Mutational analysis of a minibinder against a DUF2829 protein

The target was a DUF2829 domain-containing protein from Bacillota. The binding site covered a group of strands and an adjoining loop, and mixed aromatic with charged side chains.

Target sequence: MKFEEVLPLIKEGKKVCRKGWNGKGLYVQLEKAKDFKFSELLPFFVIKNTLNSFNTWVPSVSDILAEDWEVLE

Starting minibinder, 91 residues: GLLTLRDIIESELFQALSPETRRRVVRAVRRSLRRFGVSEIEDLYVARLSDGRVLFVLVIRPREPVRGVERLRVWHFVDPKTHDVSVNVTQ

This is the structural model for those sequences.
Amino acid sequence: MKFEEVLPLIKEGKKVCRKGWNGKGLYVQLEKAKDFKFSELLPFFVIKNTLNSFNTWVPSVSDILAEDWEVLE
Amino acid sequence: GLLTLRDIIESELFQALSPETRRRVVRAVRRSLRRFGVSEIEDLYVARLSDGRVLFVLVIRPREPVRGVERLRVWHFVDPKTHDVSVNVTQ
Repeated sequence: MKFEEVLPLIKEGKKVCRKGWNGKGLYVQLEKAKDFKFSELLPFFVIKNTLNSFNTWVPSVSDILAEDWEVLE
Repeated sequence: GLLTLRDIIESELFQALSPETRRRVVRAVRRSLRRFGVSEIEDLYVARLSDGRVLFVLVIRPREPVRGVERLRVWHFVDPKTHDVSVNVTQ
């Protein structure tokens, strides 16, 4: 799938990955924080692996241009 | 005004963490402030994530601009179950 095809699914909260991530178990998901103190944080993307590693994610140009996007079950 | 580590410590989400997790958060935040040569935080986000993690995001002005960027976000993702603090820096 192209990035423009998976982006709406990410916005729905679905987990997505690139086929080219070579079985690393990586996936991207939308995160919405709650119970704010001080300033309100807008939604953002995270990248996780299935072993619970967790970081912010911003698509690279190659991610945006990729056609190997898949939706995880 | 400007914020400090004290504002993080006084937050309800920080105070709800276990003693070990609190110590690791303080250590990680102090390391972040030292890394960028700052003691004050221009803006702070303290929030809970959908999977139960706690998030502390520090908006700072590093002593020396990084690649011409005047402000950075330093994200501290806190897992209260494992006590792990994952740190990520963005513009």

All structures and binding outcomes below were predicted, with no experimental measurements behind them. Each trial was built on and compared with the best design so far, termed the reference. Residues belong to the binder unless marked as the target's.

In trial 1, L3P probably left the binder holding the target about as tightly, according to the prediction. L3, in the N-terminal loop, had rested against target F38, whereas proline made no stable contact. The leucine contact thus appeared dispensable, and the starting design remained the reference.

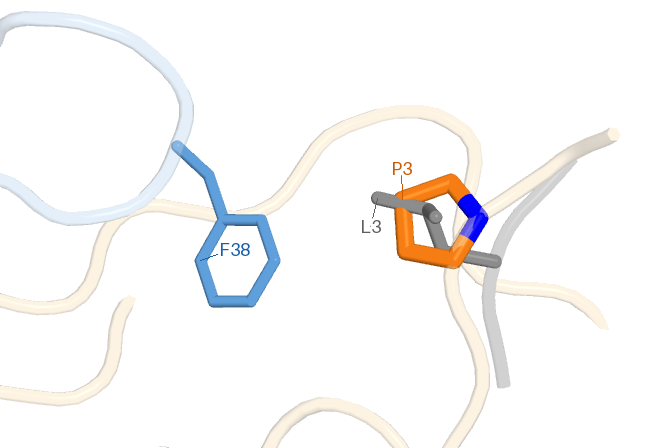
L3P beside target F38, with the old side chain in gray, the new one in orange and target residues in blue. In every panel, a dashed line is a polar contact in that particular model; some don't hold up in repeat predictions, and the text doesn't count them.

In trial 2, S86W made predicted binding little different. On strand 4, S86 had hydrogen-bonded to target N55 and the backbone of target F54, while tryptophan lay against target S53 instead. The new packing may have offset the lost bonds. The mutation was not kept.

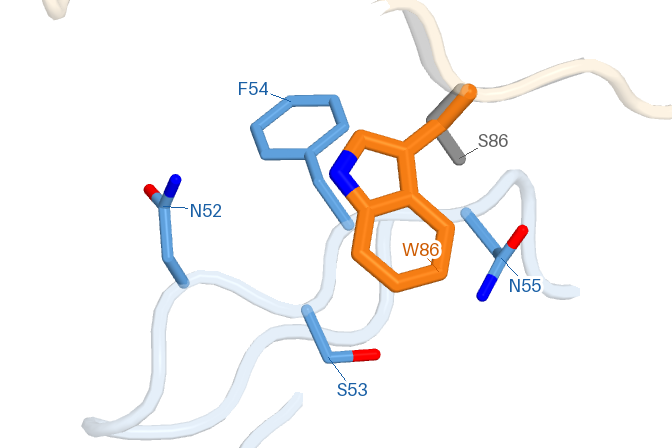
S86W with target N52, S53, F54 and N55.

For L3H with D84R, in trial 3, predicted binding went up. Histidine preserved the contact with target F38, and R84 on strand 4 grazed target N52, where aspartate had lacked a steady partner. A histidine ring may suit the aromatic F38, and arginine reaches farther than aspartate, but their contributions were not separated. This variant became the reference.

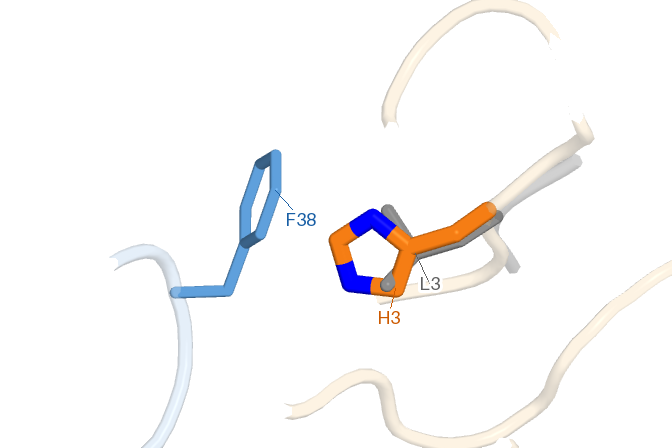
L3H beside target F38.

Once S50M and F77D were made in trial 4, the modelled grip was looser than that of the reference. On strand 1, M50 exchanged the serine's hydrogen bonds to target E31 for a backbone bond to target K32 and packing against target K32 and K34. On strand 3, F77 had covered target F44, F54, N55 and T56, of which aspartate retained only F54. D51 also came near the like-charged target E31, and N88 lost a hydrogen bond to the target T56 backbone. Placing a charge on an aromatic patch was a plausible cost, although either mutation could have contributed. Both were discarded.

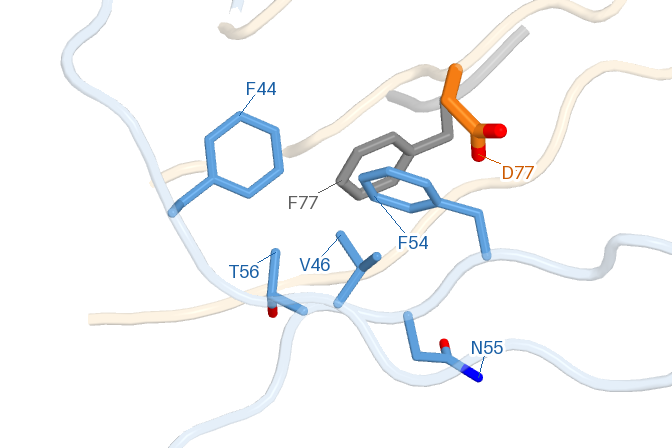
F77D with target F44, V46, F54, N55 and T56.

With H3L and T4S, in trial 5, the complex was predicted to form less readily, and neither was kept. Leucine only skimmed target F38, against which histidine had packed, and position 4 had no stable contact as either residue. This suggested a preference for H3, though an indirect effect of T4S could not be excluded.

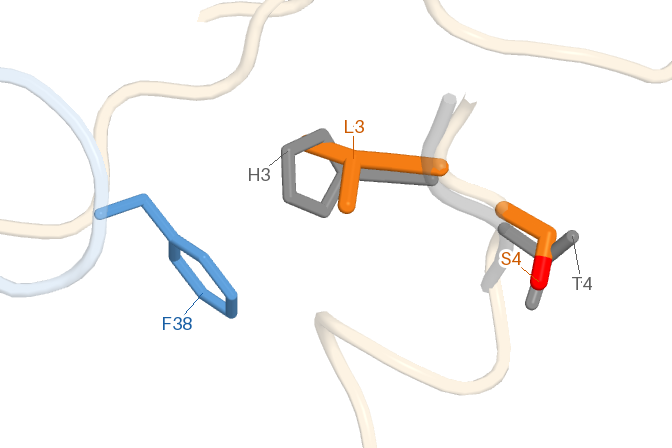
H3L and T4S near target F38.

The A47R and F77W variant of trial 6 was predicted to be a severely impaired binder and was rejected. A47 on strand 1 had sat against target F36, and F77 against the patch around target F44 and F54. The variant could not be placed reliably on the target, so its contacts were unknown. Both replacements were larger and may have crowded a close-fitting surface.

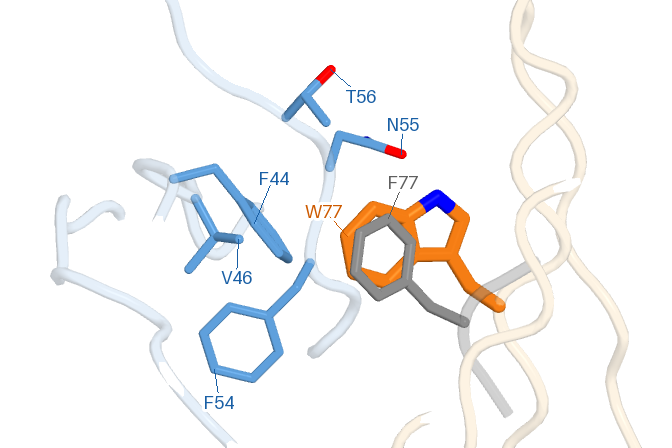
F77W with target F44, V46, F54, N55 and T56.

In trial 7, D43K and V59E were expected to leave the binder holding the target more tightly. K43 on strand 1 packed against target S39, which aspartate had scarcely reached. Position 59 on strand 2 had no steady target contact before or after. The longer lysine may have helped, but this modest change did not establish which mutation mattered. Both entered the reference.

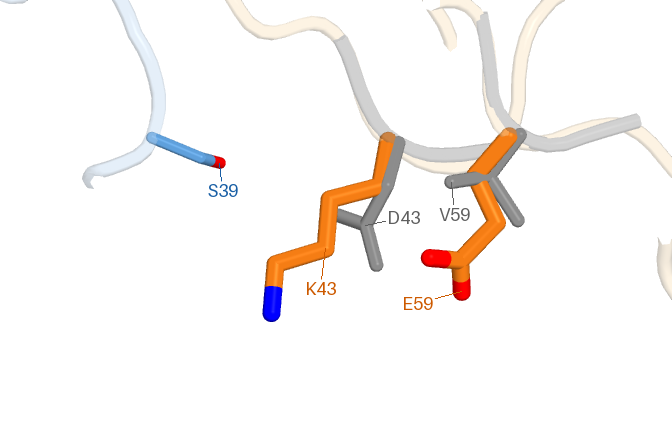
D43K and V59E with target S39.

In trial 8, H3I with R73Y made predicted binding much weaker. Isoleucine lost the contact with target F38, and tyrosine on strand 3 lost the arginine's marginal contact with target L41. Along strand 1, K43, V46 and R48 also stopped packing against target S39, K37 and K34, respectively, suggesting that the disturbance had spread. The reference was unchanged.

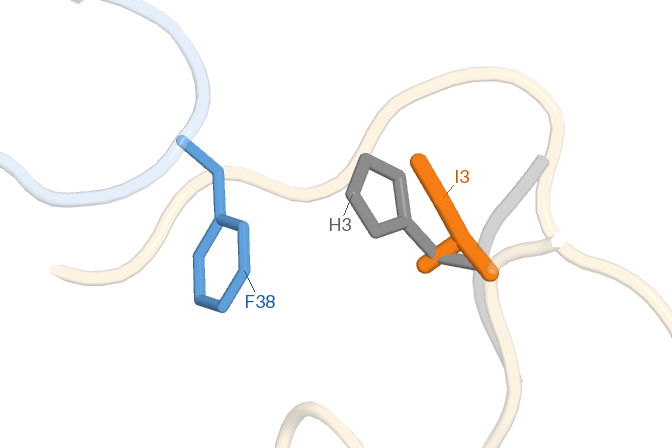
H3I beside target F38.

For V46F with D79R, in trial 9, predicted binding fell sharply, and the pair was dropped. V46 had paired its backbone with target K37 and nestled against target K37 and F38, while D79 on strand 3 had only brushed target N52. No dependable bound arrangement emerged for the variant. A bulky ring at position 46 might have obstructed the backbone pairing, but a role for D79R remained possible.

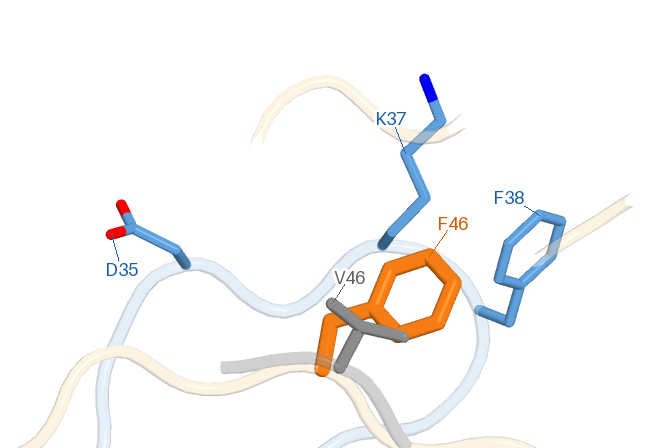
V46F with target D35, K37 and F38.

Once Y45H and F77I were introduced in trial 10, the binder was predicted to grip more loosely than the reference. Y45 on strand 1 had lain across target S39, E40 and L41. Histidine still packed against S39 and L41 of the target and hydrogen-bonded to its backbone at S39 and E40. I77 kept only target F54, although L49 gained contact with target F44. Reduced coverage of the aromatic patch, as in trial 4, was a likely but unisolated cause. Neither mutation was retained.

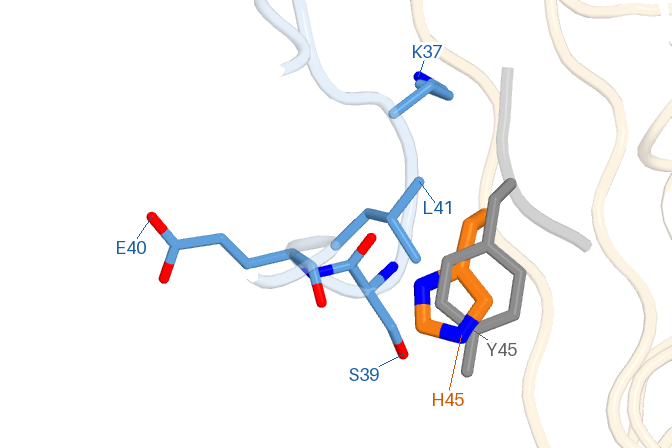
Y45H with target K37, S39, E40 and L41.

With E12D, in trial 11, the modelled complex formed about as readily. E12 on helix 2 had made no stable contact, and aspartate formed a salt bridge with target K37. Surface salt bridges often barely repay the cost of displacing water, which may explain the lack of benefit. The reference kept E12.

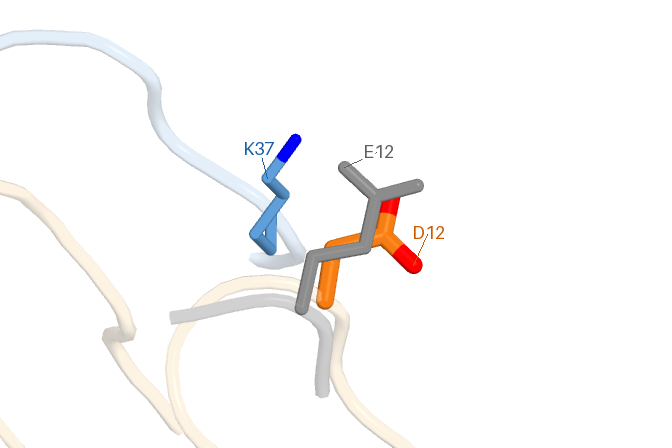
E12D beside target K37.

The D51E variant of trial 12 was predicted to be an improved binder and became the reference. In the loop after strand 1, D51 had made only glancing contact with target K48 and F54, whereas glutamate formed a salt bridge with target K15. R53 gained a salt bridge with target E31, and R84 and S86 settled against target S53, while L49 lost contact with target F54. The extra methylene probably let the carboxylate reach the lysine and allowed neighbouring charges to pair more favorably.

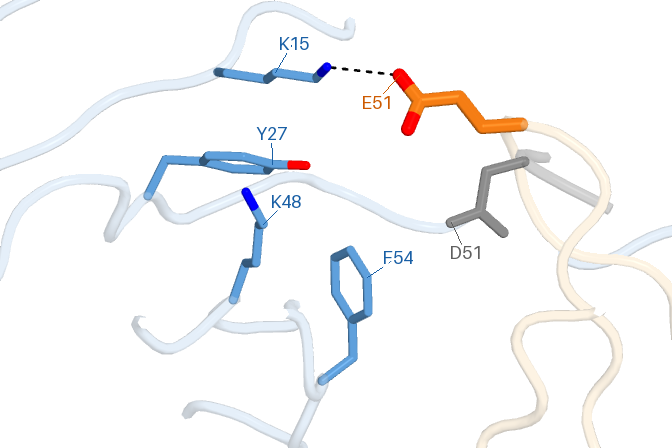
D51E with target K15, Y27, K48 and F54.

In trial 13, H3P and R53I probably left the binder less tightly bound, as modelled. Proline gave up the contact with target F38. On strand 2, I53 still touched target F54 but could not form the salt bridge with target E31. New hydrogen bonds joined S50 to target K48 and E51 to target Y27, but R48 ceased packing against target K34, as did R84 and S86 against target S53. Either mutation could have been responsible, and both were set aside.

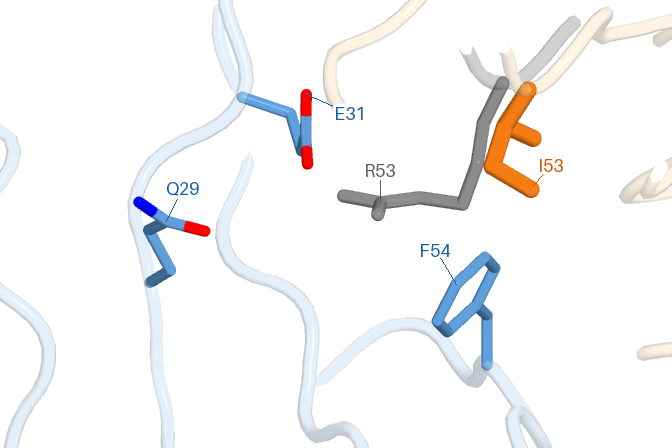
R53I with target Q29, E31 and F54.

In trial 14, R53D alone made predicted binding weaker. Aspartate remained against target F54, but the salt bridge with target E31 disappeared. L49 shifted from target A33 to target F54, S86 lost its hydrogen bond to the target F54 backbone, and E51 gained a salt bridge with target K48. As with R53I, the result suggested that this position needed a long, positive side chain to complement target E31. R53 was retained.

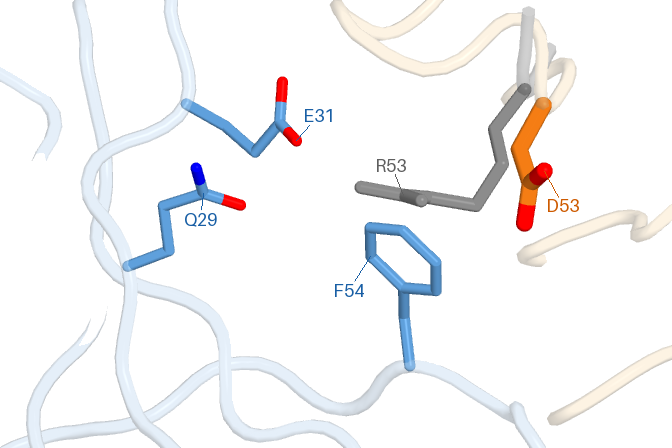
R53D with target Q29, E31 and F54.

For Y45E with R48I, in trial 15, computed binding was far down. E45 kept target S39 and L41 but lost target E40. On strand 1, I48 preserved the backbone bond to target K34 but no longer packed against it, and simple contact replaced the salt bridge with target D35. L44 also lost its backbone hydrogen bonds to target S39, and R84 its contact with target S53. Lost charge pairing and a frayed strand edge may both have contributed. The pair was rejected.

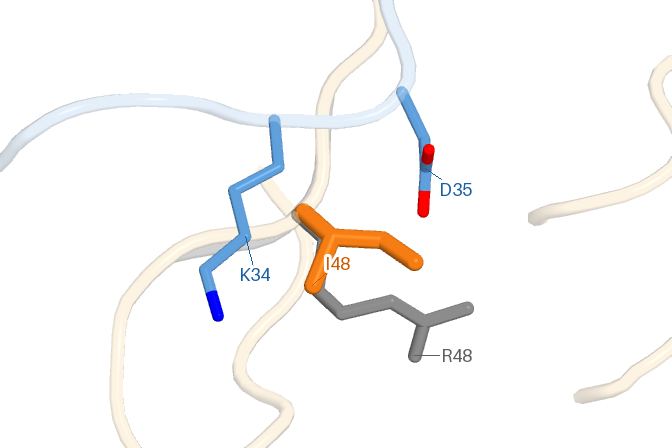
R48I with target K34 and D35.

Once R48D and E51N were made in trial 16, the predicted grip was far looser than that of the reference. D48 held the backbone bond to target K34 but placed a negative charge beside target D35. N51 lost the salt bridge with target K15 and only grazed target F54. R53 traded its salt bridge with target E31 for a hydrogen bond to the target N52 backbone, and V46 and R84 stopped packing against target K37 and S53, respectively. Disrupted charge pairing was the likely cause, and neither mutation was carried forward.

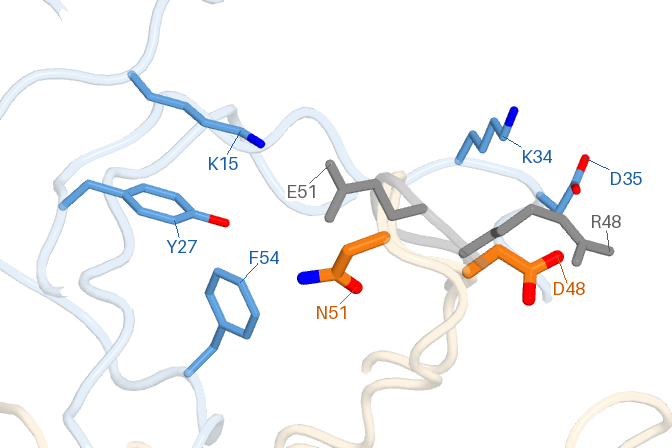
R48D and E51N with target K15, Y27, K34, D35 and F54.

The best design overall was that of trial 12, carrying L3H, D43K, D51E, V59E and D84R. It was predicted to bind far better than the starting design, and its interface was modelled with confidence.

Final sequence: GLHTLRDIIESELFQALSPETRRRVVRAVRRSLRRFGVSEIEKLYVARLSEGRVLFVLEIRPREPVRGVERLRVWHFVDPKTHRVSVNVTQ

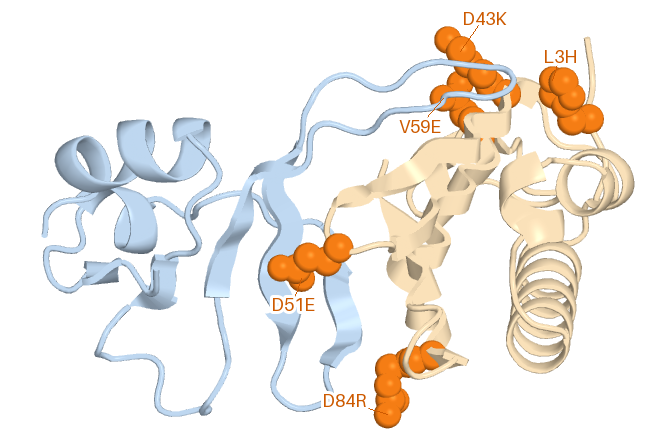
The final complex, with the target in pale blue, the binder in pale orange and the side chains that differ from the start as orange spheres.

Taken together, the predictions favored a binder whose first strand paired with the target loop, through backbone bonds from L44, V46 and R48 to target S39, K37 and K34. Compact side chains at positions 46 and 47 fitted against target F38 and F36, with Y45 lying over target L41. L49, L55, W75 and F77 supplied a hydrophobic face around target F44. Phenylalanine appeared preferable at position 77 and histidine at position 3, although those preferences, like the ones at positions 45 to 48 and for K43, E59 and R84, rested on paired mutations.

Around this core, the predictions favored long, complementary charges: E51 for target K15, R53 for target E31 and R48 for target D35, the first two supported by single mutations. Positions 12 and 86 tolerated the changes tried. The models argued against added bulk at positions 46 and 47, against smaller, charged or larger replacements for F77, and against acidic or aliphatic residues in place of the arginines facing the target's carboxylates.